User: The target is a putative pterin-4-alpha-carbinolamine dehydratase from a Candidatus Woesearchaeota archaeon: MMEHLSIKEIHDRLAELEGWEMHGSEIVKDFEFEDSKKAIEFANKVAEEAERQHHHPSINIRYNKVMITLTTHDANGLTYMDFKLARVIEQLV

The starting antibody Fv, with heavy (HC) and light (LC) chains each numbered sequentially, is: VH: QVQLVQSGAEVKKPGASVKVSCKASGYTITKYEINWMRQAPGQGLEWMGWIYLGEDIATYADKFQGRVTFTLDTSISTAYMELSRLRSDDTAVYYCARLYASARYEYFDYWGQGTLVTVSS VL: DVVMTQSPLSLPVTLGQPASISCRSSQSLLGSKGYTLLHWYLQKPGQSPQLLIYLASKRASGVPDRFSGSGSGTDFTLKISRVEAEDVGVYYCMQSLGFGYTFGQGTKLEIK

The predicted pose of the binder on its target:
Amino acid sequence: MMEHLSIKEIHDRLAELEGWEMHGSEIVKDFEFEDSKKAIEFANKVAEEAERQHHHPSINIRYNKVMITLTTHDANGLTYMDFKLARVIEQLV
Amino acid sequence: QVQLVQSGAEVKKPGASVKVSCKASGYTITKYEINWMRQAPGQGLEWMGWIYLGEDIATYADKFQGRVTFTLDTSISTAYMELSRLRSDDTAVYYCARLYASARYEYFDYWGQGTLVTVSS
Amino acid sequence: DVVMTQSPLSLPVTLGQPASISCRSSQSLLGSKGYTLLHWYLQKPGQSPQLLIYLASKRASGVPDRFSGSGSGTDFTLKISRVEAEDVGVYYCMQSLGFGYTFGQGTKLEIK
Repeated sequence: MMEHLSIKEIHDRLAELEGWEMHGSEIVKDFEFEDSKKAIEFANKVAEEAERQHHHPSINIRYNKVMITLTTHDANGLTYMDFKLARVIEQLV
Repeated sequence: QVQLVQSGAEVKKPGASVKVSCKASGYTITKYEINWMRQAPGQGLEWMGWIYLGEDIATYADKFQGRVTFTLDTSISTAYMELSRLRSDDTAVYYCARLYASARYEYFDYWGQGTLVTVSS
Repeated sequence: DVVMTQSPLSLPVTLGQPASISCRSSQSLLGSKGYTLLHWYLQKPGQSPQLLIYLASKRASGVPDRFSGSGSGTDFTLKISRVEAEDVGVYYCMQSLGFGYTFGQGTKLEIK
């Protein structure tokens, strides 16, 4: 059974990120791109990395914007894997 | 006093498998990844993949996909790397290393002492 | 696939003299909030690698201040202001962008 992070651990890790917000048991960030083609390219890169890490975000695409939502359903909260993927996603921008 | 202690040297024939252990101590092991690297004689370091000890989730470098398996025994704080269908070019020193990871960056802060695996016909 | 290229691959140095090692990446290693995702390791003879410099310029715990790292983007340098006998070994740069890790080929530092 996977353990979720404590509130303190979540706040410490969020303080290291930029633009990620905690919504309930999830973290969310909106990414904006020059056009929809760039947004789709980013979403594809995110999906490819999610497969490699065996951990999948929710990816919502609207025009030139991509909203990424991370949580760990099996832990009913946020885990190390959510923040690992968030950090990697920041490198894909 | 973080410590990673690996199993001893192994000599194997081509086609066999090898399983290297990495016992972790001095920290909360379920909060960290263990990454595996190898170093062939006279060569540089090559990353093989990682296992996250909190969930027993593993990812493998493409080169090793299908031949390597990482496992975990949390009761004895030990990670394992098993490489199958060994070839002579798998002769190398195999290292485990702990990944330091914040939300912004990561690097290997502690390494095991290495395990020499020799594959000879 | 980030390629890391070191030069020189062999570096004979006179004891007490400075040494400089170059590392170049095939793409920018600049991460979020301006962190540079490049690290240096030293593998002394017969030992496992040990962290020397992280985030391009920060010395790991216990590393003497004669070691310094610099660089940004794709070009990085490790300098030793005054080489000592204990500095012998192979120096590796490594990228940690998060898609796997790649090391430079290594620079073997020897006392001549």

Reply: All structures and outcomes here are computed predictions, with no experimental confirmation.

User: Is it true that HC Glu55 to Phe with LC Gly31 to Ala would leave binding unaffected?

Reply: No, predicted binding rises sharply, and this mutant becomes the running best. In CDR-H2, Glu55 rests against only the target's Met2, while Phe also reaches Thr72, Thr79 and Met81, a patch that plausibly suits a nonpolar ring. In CDR-L1, Gly31 grazes target Gln91 and Ala makes no lasting contact, though LC Leu37 and Leu97 now meet Gln91. Neither change can be credited alone.

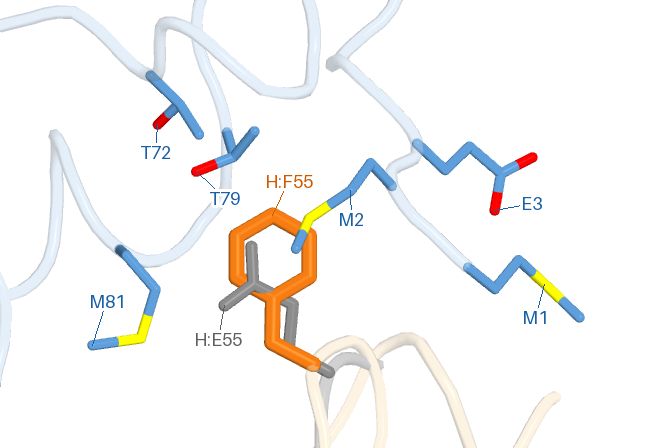
HC Glu55 to Phe near target Met2, Thr72, Thr79 and Met81, with the old side chain gray, the new orange and target residues blue. These views use one predicted model apiece and draw its polar contacts as dashes; only those that persist from model to model count as bonds in the text.

User: Can you tell me whether LC Gly98 to His with LC Phe99 to Val damages the interface?

Reply: Yes, binding likely suffers badly. In CDR-L3, Gly98 makes a backbone hydrogen bond to target Gln91, whereas His finds no stable partner. LC Val99 still lies against target Arg52, as Phe did. Glycine may allow a loop shape that histidine cannot adopt.

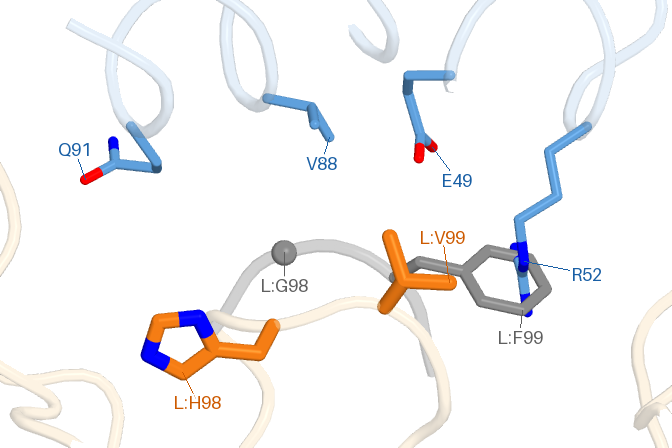
LC Gly98 to His and Phe99 to Val, with target Glu49, Arg52, Val88 and Gln91.

User: How would binding shift with LC Phe99 to Val alone?

Reply: It would probably not shift, so the running best stays. Val gives up the ring's contact with target Arg52 and only brushes Glu49 and Val88. This implicates LC His98 in the previous drop, alone or combined with Val. The LC Gly98 hydrogen bond disappears here too, so its loss cannot by itself explain that drop.

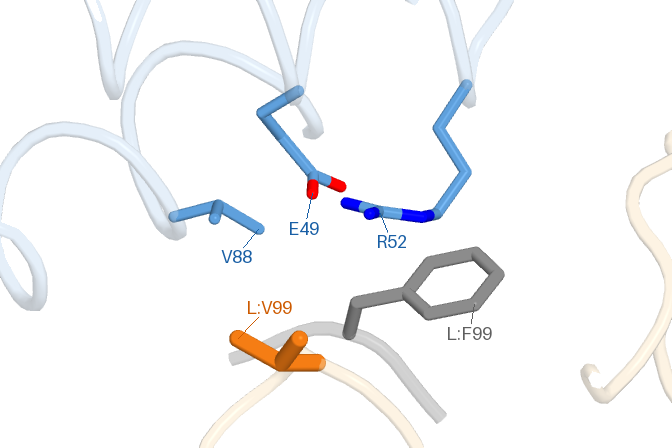
LC Phe99 to Val, with target Glu49, Arg52 and Val88.

User: Would HC Arg104 to Tyr leave binding unaffected?

Reply: No, predicted binding rises, making this the running best. In CDR-H3, Arg forms a salt bridge with target Glu90 and a hydrogen bond to the Glu16 backbone. Tyr lies against target Leu17 and Glu90, bonds to the Glu18 backbone, and uses its own backbone to bond to Gln91. HC Glu106 also gains a bond to Gln91. A rigid ring with a polar tip seems to fit better than a flexible positive charge.

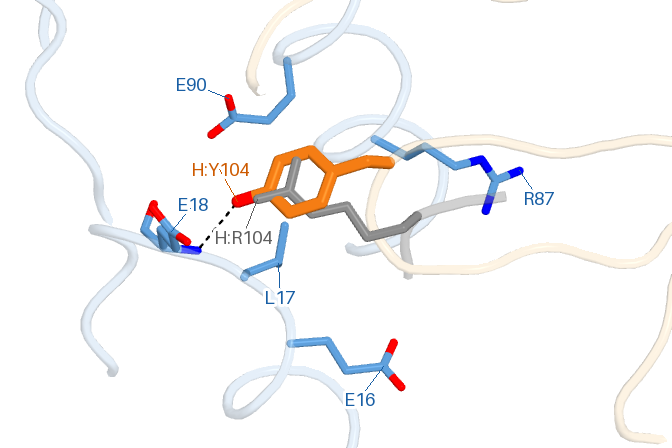
HC Arg104 to Tyr, with target Glu16, Leu17, Glu18 and Glu90.

User: Does combining HC Glu33 to Ser, HC Tyr52 to Glu, HC Glu106 to Phe and LC Leu97 to Tyr damage the interface?

Reply: Yes, binding likely suffers greatly, and no reliable bound arrangement emerges. The changes remove the salt bridges from HC Glu33 to target Lys84 and from HC Glu106 to target Arg87. They also replace HC Tyr52 against target Tyr80 and LC Leu97 against target Gln91. Any of these could matter.

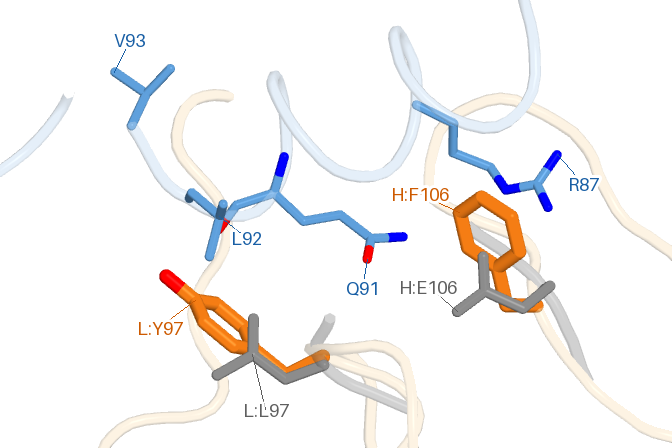
HC Glu106 to Phe and LC Leu97 to Tyr, laid onto the earlier design's pose, with target Arg87, Gln91, Leu92 and Val93.

User: How would binding shift with HC Tyr52 to Phe, HC Ser102 to Thr, LC Phe99 to Val and LC Gly100 to Ser?

Reply: It would probably strengthen, and all four enter the running best. HC Phe52 keeps the contact with target Tyr80 without a hydroxyl, and HC Phe55 joins it there. LC Val99 settles against nonpolar target Val88, leaving Glu49 and Arg52. HC Thr102 only skims the target, as Ser did, and LC position 100 makes no lasting contact either way. The gain cannot be assigned to one change.

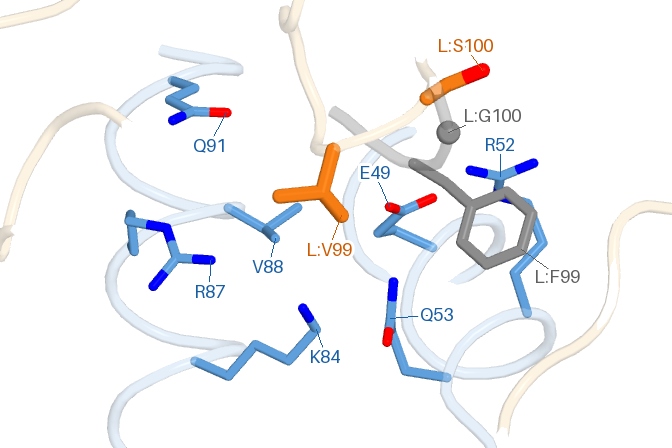
LC Phe99 to Val and Gly100 to Ser, with target Glu49, Arg52, Val88 and Gln91.

User: Is it true that HC Phe52 to Ala would leave binding unaffected?

Reply: No, predicted binding drops steeply, with no dependable placement on the target. A methyl group probably cannot replace this CDR-H2 ring against target Tyr80. Since both Tyr and Phe serve here, the aromatic surface appears to be what counts.

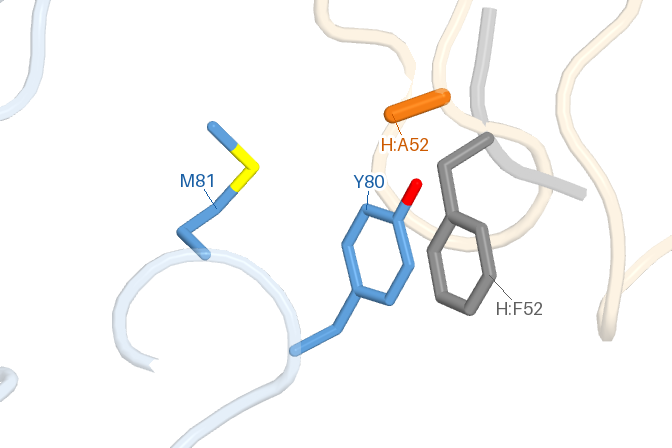
HC Phe52 to Ala, with target Tyr80 and Met81.

User: Can you tell me whether HC Phe52 to Ala with HC Ile57 to Tyr damages the interface?

Reply: Yes, binding likely suffers severely, and the pose is again uncertain. In the running best, HC Ile57 sits against target Met2 and Met81. A ring there apparently does not make up for the one removed beside target Tyr80, though its own effect remains unknown.

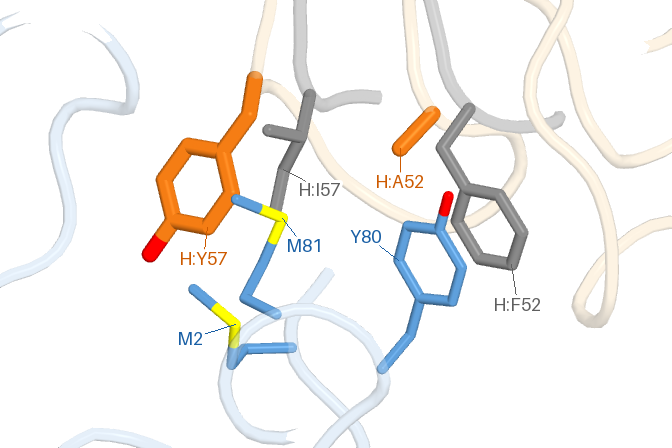
HC Phe52 to Ala and Ile57 to Tyr, with target Met2, Tyr80 and Met81.

User: What happens to binding with HC Tyr104 to Met, LC Ser96 to Tyr, LC Leu97 to Met and LC Val99 to Leu?

Reply: It would likely weaken a great deal. HC Met104 only skims the target and lacks Tyr's hydrogen bonds. LC Tyr96 grazes target Gln91 as Ser did, while LC Met97 loosens Leu's contact there. LC Leu99 keeps target Val88 and adds Lys84. The loss at HC 104 is a plausible cause, but is not isolated.

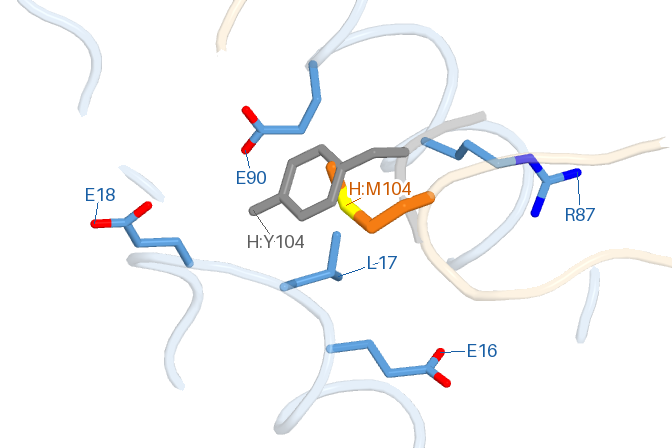
HC Tyr104 to Met, with target Glu16, Leu17, Glu18 and Glu90.

User: Would HC Thr102 to Asn with LC Ser32 to Ile leave binding unaffected?

Reply: No, predicted binding falls sharply, without a convincing pose. HC Thr102 has only glancing contacts, but LC Ser32 hydrogen-bonds to both the backbone and side chain of target Glu90. Ile would put nonpolar bulk beside that carboxylate, which may explain the drop, although Asn could contribute.

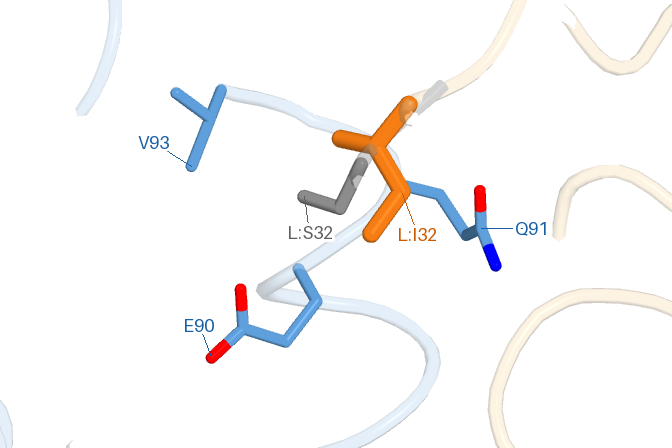
LC Ser32 to Ile, with target Glu90, Gln91 and Val93.

User: Does LC Ala31 to Asn damage the interface?

Reply: Yes, binding likely suffers heavily. In the running best, LC Ala31 now nestles against target Gln91, which Asn hardly reaches. HC Tyr104 also loses its backbone bond to Gln91, and LC Ser32 its close fit against target Glu90. A larger, polar side chain seems to unsettle this snug spot.

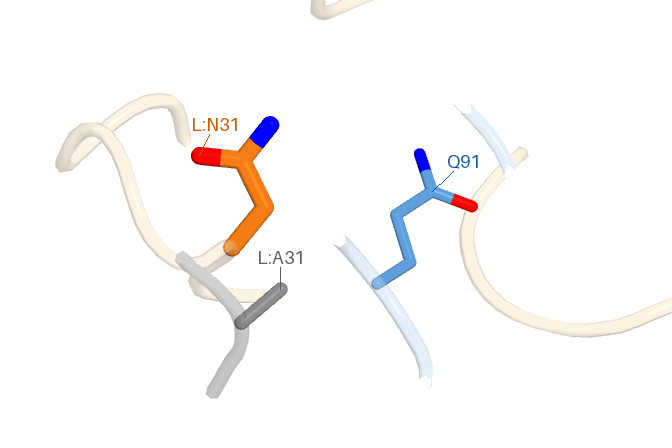
LC Ala31 to Asn, with target Gln91.

User: How would binding shift if the binder took on LC Leu97 to Thr?

Reply: It would probably stay about the same, so Leu is retained. The shorter Thr makes only light contact with target Gln91, and HC Ile57 leaves target Met81. Meanwhile, LC Ser32 gains a backbone-to-backbone hydrogen bond with target Glu90, which may offset those losses.

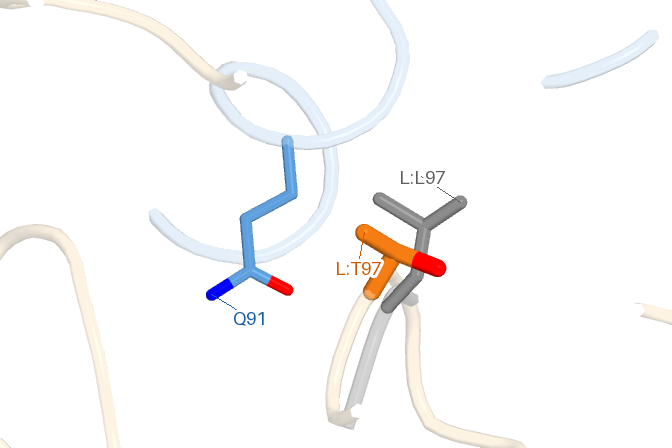
LC Leu97 to Thr, with target Gln91.

User: Is it true that HC Leu99 to Phe would leave binding unaffected?

Reply: No, predicted binding drops greatly, and the antibody cannot be placed reliably. This CDR-H3 Leu only grazes target Arg87, so direct contacts do not explain the result. Perhaps the larger ring disturbs the loop's shape.

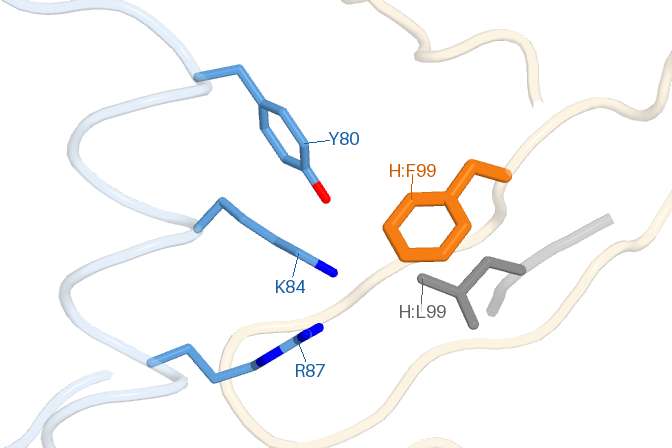
HC Leu99 to Phe, with target Tyr80, Lys84 and Arg87.

User: Can you tell me whether HC Phe55 to Leu with HC Tyr104 to Gln damages the interface?

Reply: Yes, binding likely suffers badly. HC Leu55 keeps target Met2 and trades Tyr80 for Thr72, Thr79 and Met81. HC Gln104 turns to target Glu16, giving up Tyr's contacts with Leu17, Glu18, Glu90 and Gln91. Since Leu still covers the methionine patch, Gln seems the likelier cause, though neither is tested alone.

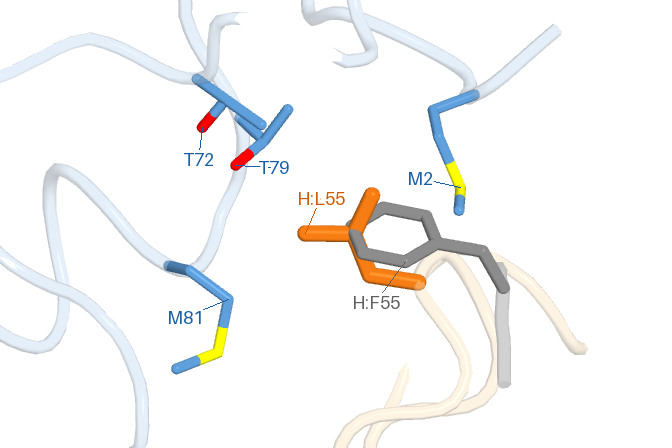
HC Phe55 to Leu, with the old binder laid onto the new pose, near target Met2, Thr72, Thr79 and Met81.

User: How would binding shift with HC Phe52 to Ala, HC Ile57 to Tyr, HC Tyr104 to Phe and LC Val99 to Pro?

Reply: It would likely weaken greatly, with no trustworthy pose. The mutant loses the ring facing target Tyr80 and the hydroxyl near target Glu18, and puts a backbone-constraining proline opposite target Val88. The first two changes already give a large predicted drop, so this says little about the others.

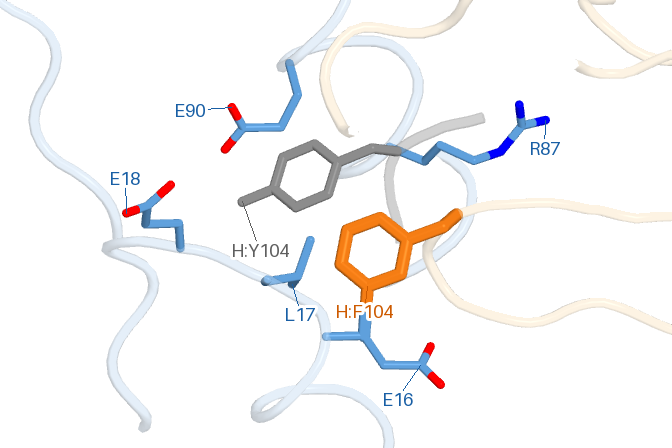
HC Tyr104 to Phe, with target Leu17, Glu18 and Glu90.

User: Would HC Tyr104 to Phe alone leave binding unaffected?

Reply: No, predicted binding drops steeply, and the pose is unresolved. Only the hydroxyl is removed, suggesting that its hydrogen bond to the target's Glu18 backbone anchors the ring against Leu17 and Glu90. That fits the Arg, Met and Gln variants, none of which makes this bond.

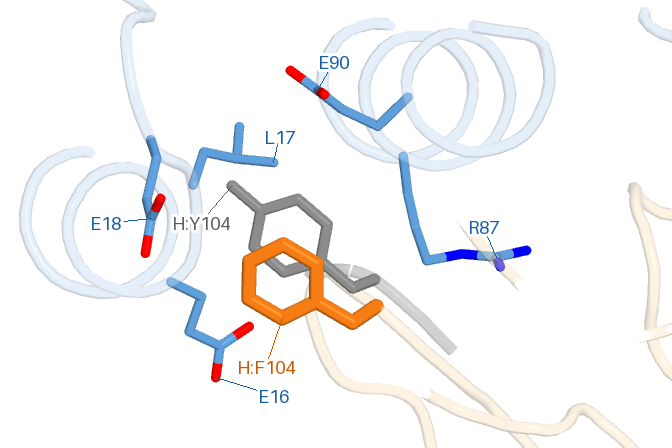
HC Tyr104 to Phe, with target Glu16, Leu17, Glu18, Arg87 and Glu90.

User: Which design is best overall?

Reply: It carries HC Tyr52 to Phe, Glu55 to Phe, Ser102 to Thr and Arg104 to Tyr, plus LC Gly31 to Ala, Phe99 to Val and Gly100 to Ser. It is predicted to bind far better than the start, with moderate confidence in the modelled interface.

Its sequence is: VH: QVQLVQSGAEVKKPGASVKVSCKASGYTITKYEINWMRQAPGQGLEWMGWIFLGFDIATYADKFQGRVTFTLDTSISTAYMELSRLRSDDTAVYYCARLYATAYYEYFDYWGQGTLVTVSS VL: DVVMTQSPLSLPVTLGQPASISCRSSQSLLASKGYTLLHWYLQKPGQSPQLLIYLASKRASGVPDRFSGSGSGTDFTLKISRVEAEDVGVYYCMQSLGVSYTFGQGTKLEIK

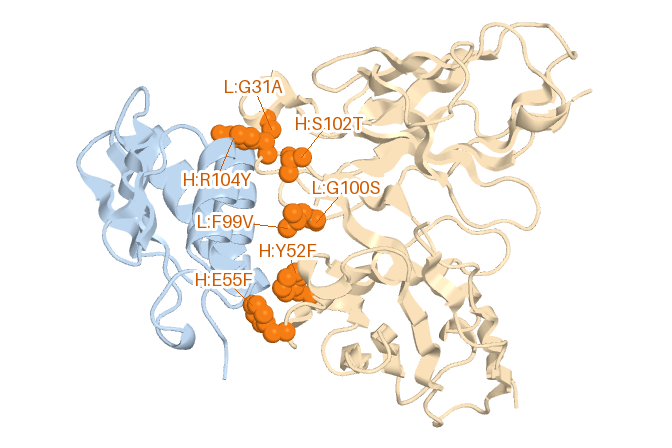
The final complex, with the target pale blue, the binder pale orange and side chains that differ from the start as orange spheres.

User: What does this target want from a binder?

Reply: The predictions favor a nonpolar CDR-H2 over target Met2, Tyr80 and Met81, with a ring at HC 52 supported by HC Trp50, Phe55 and Ile57. They favor Tyr at HC 104, hydroxyl included, to reach the target's Glu18 backbone. Beside target Glu90 and Gln91 they favor small residues: LC Ala31, hydrogen-bonding LC Ser32 and probably LC Gly98. HC Glu33 and Glu106 supply acidic partners for target Lys84 and Arg87, though these, like LC Ser32, are changed only in combinations.

LC 97 tolerates Thr, and LC 99 accepts Phe or Val. The predictions argue against removing the HC 52 ring or the HC 104 hydroxyl, and against bulkier replacements such as Asn at LC 31 or Phe at HC 99.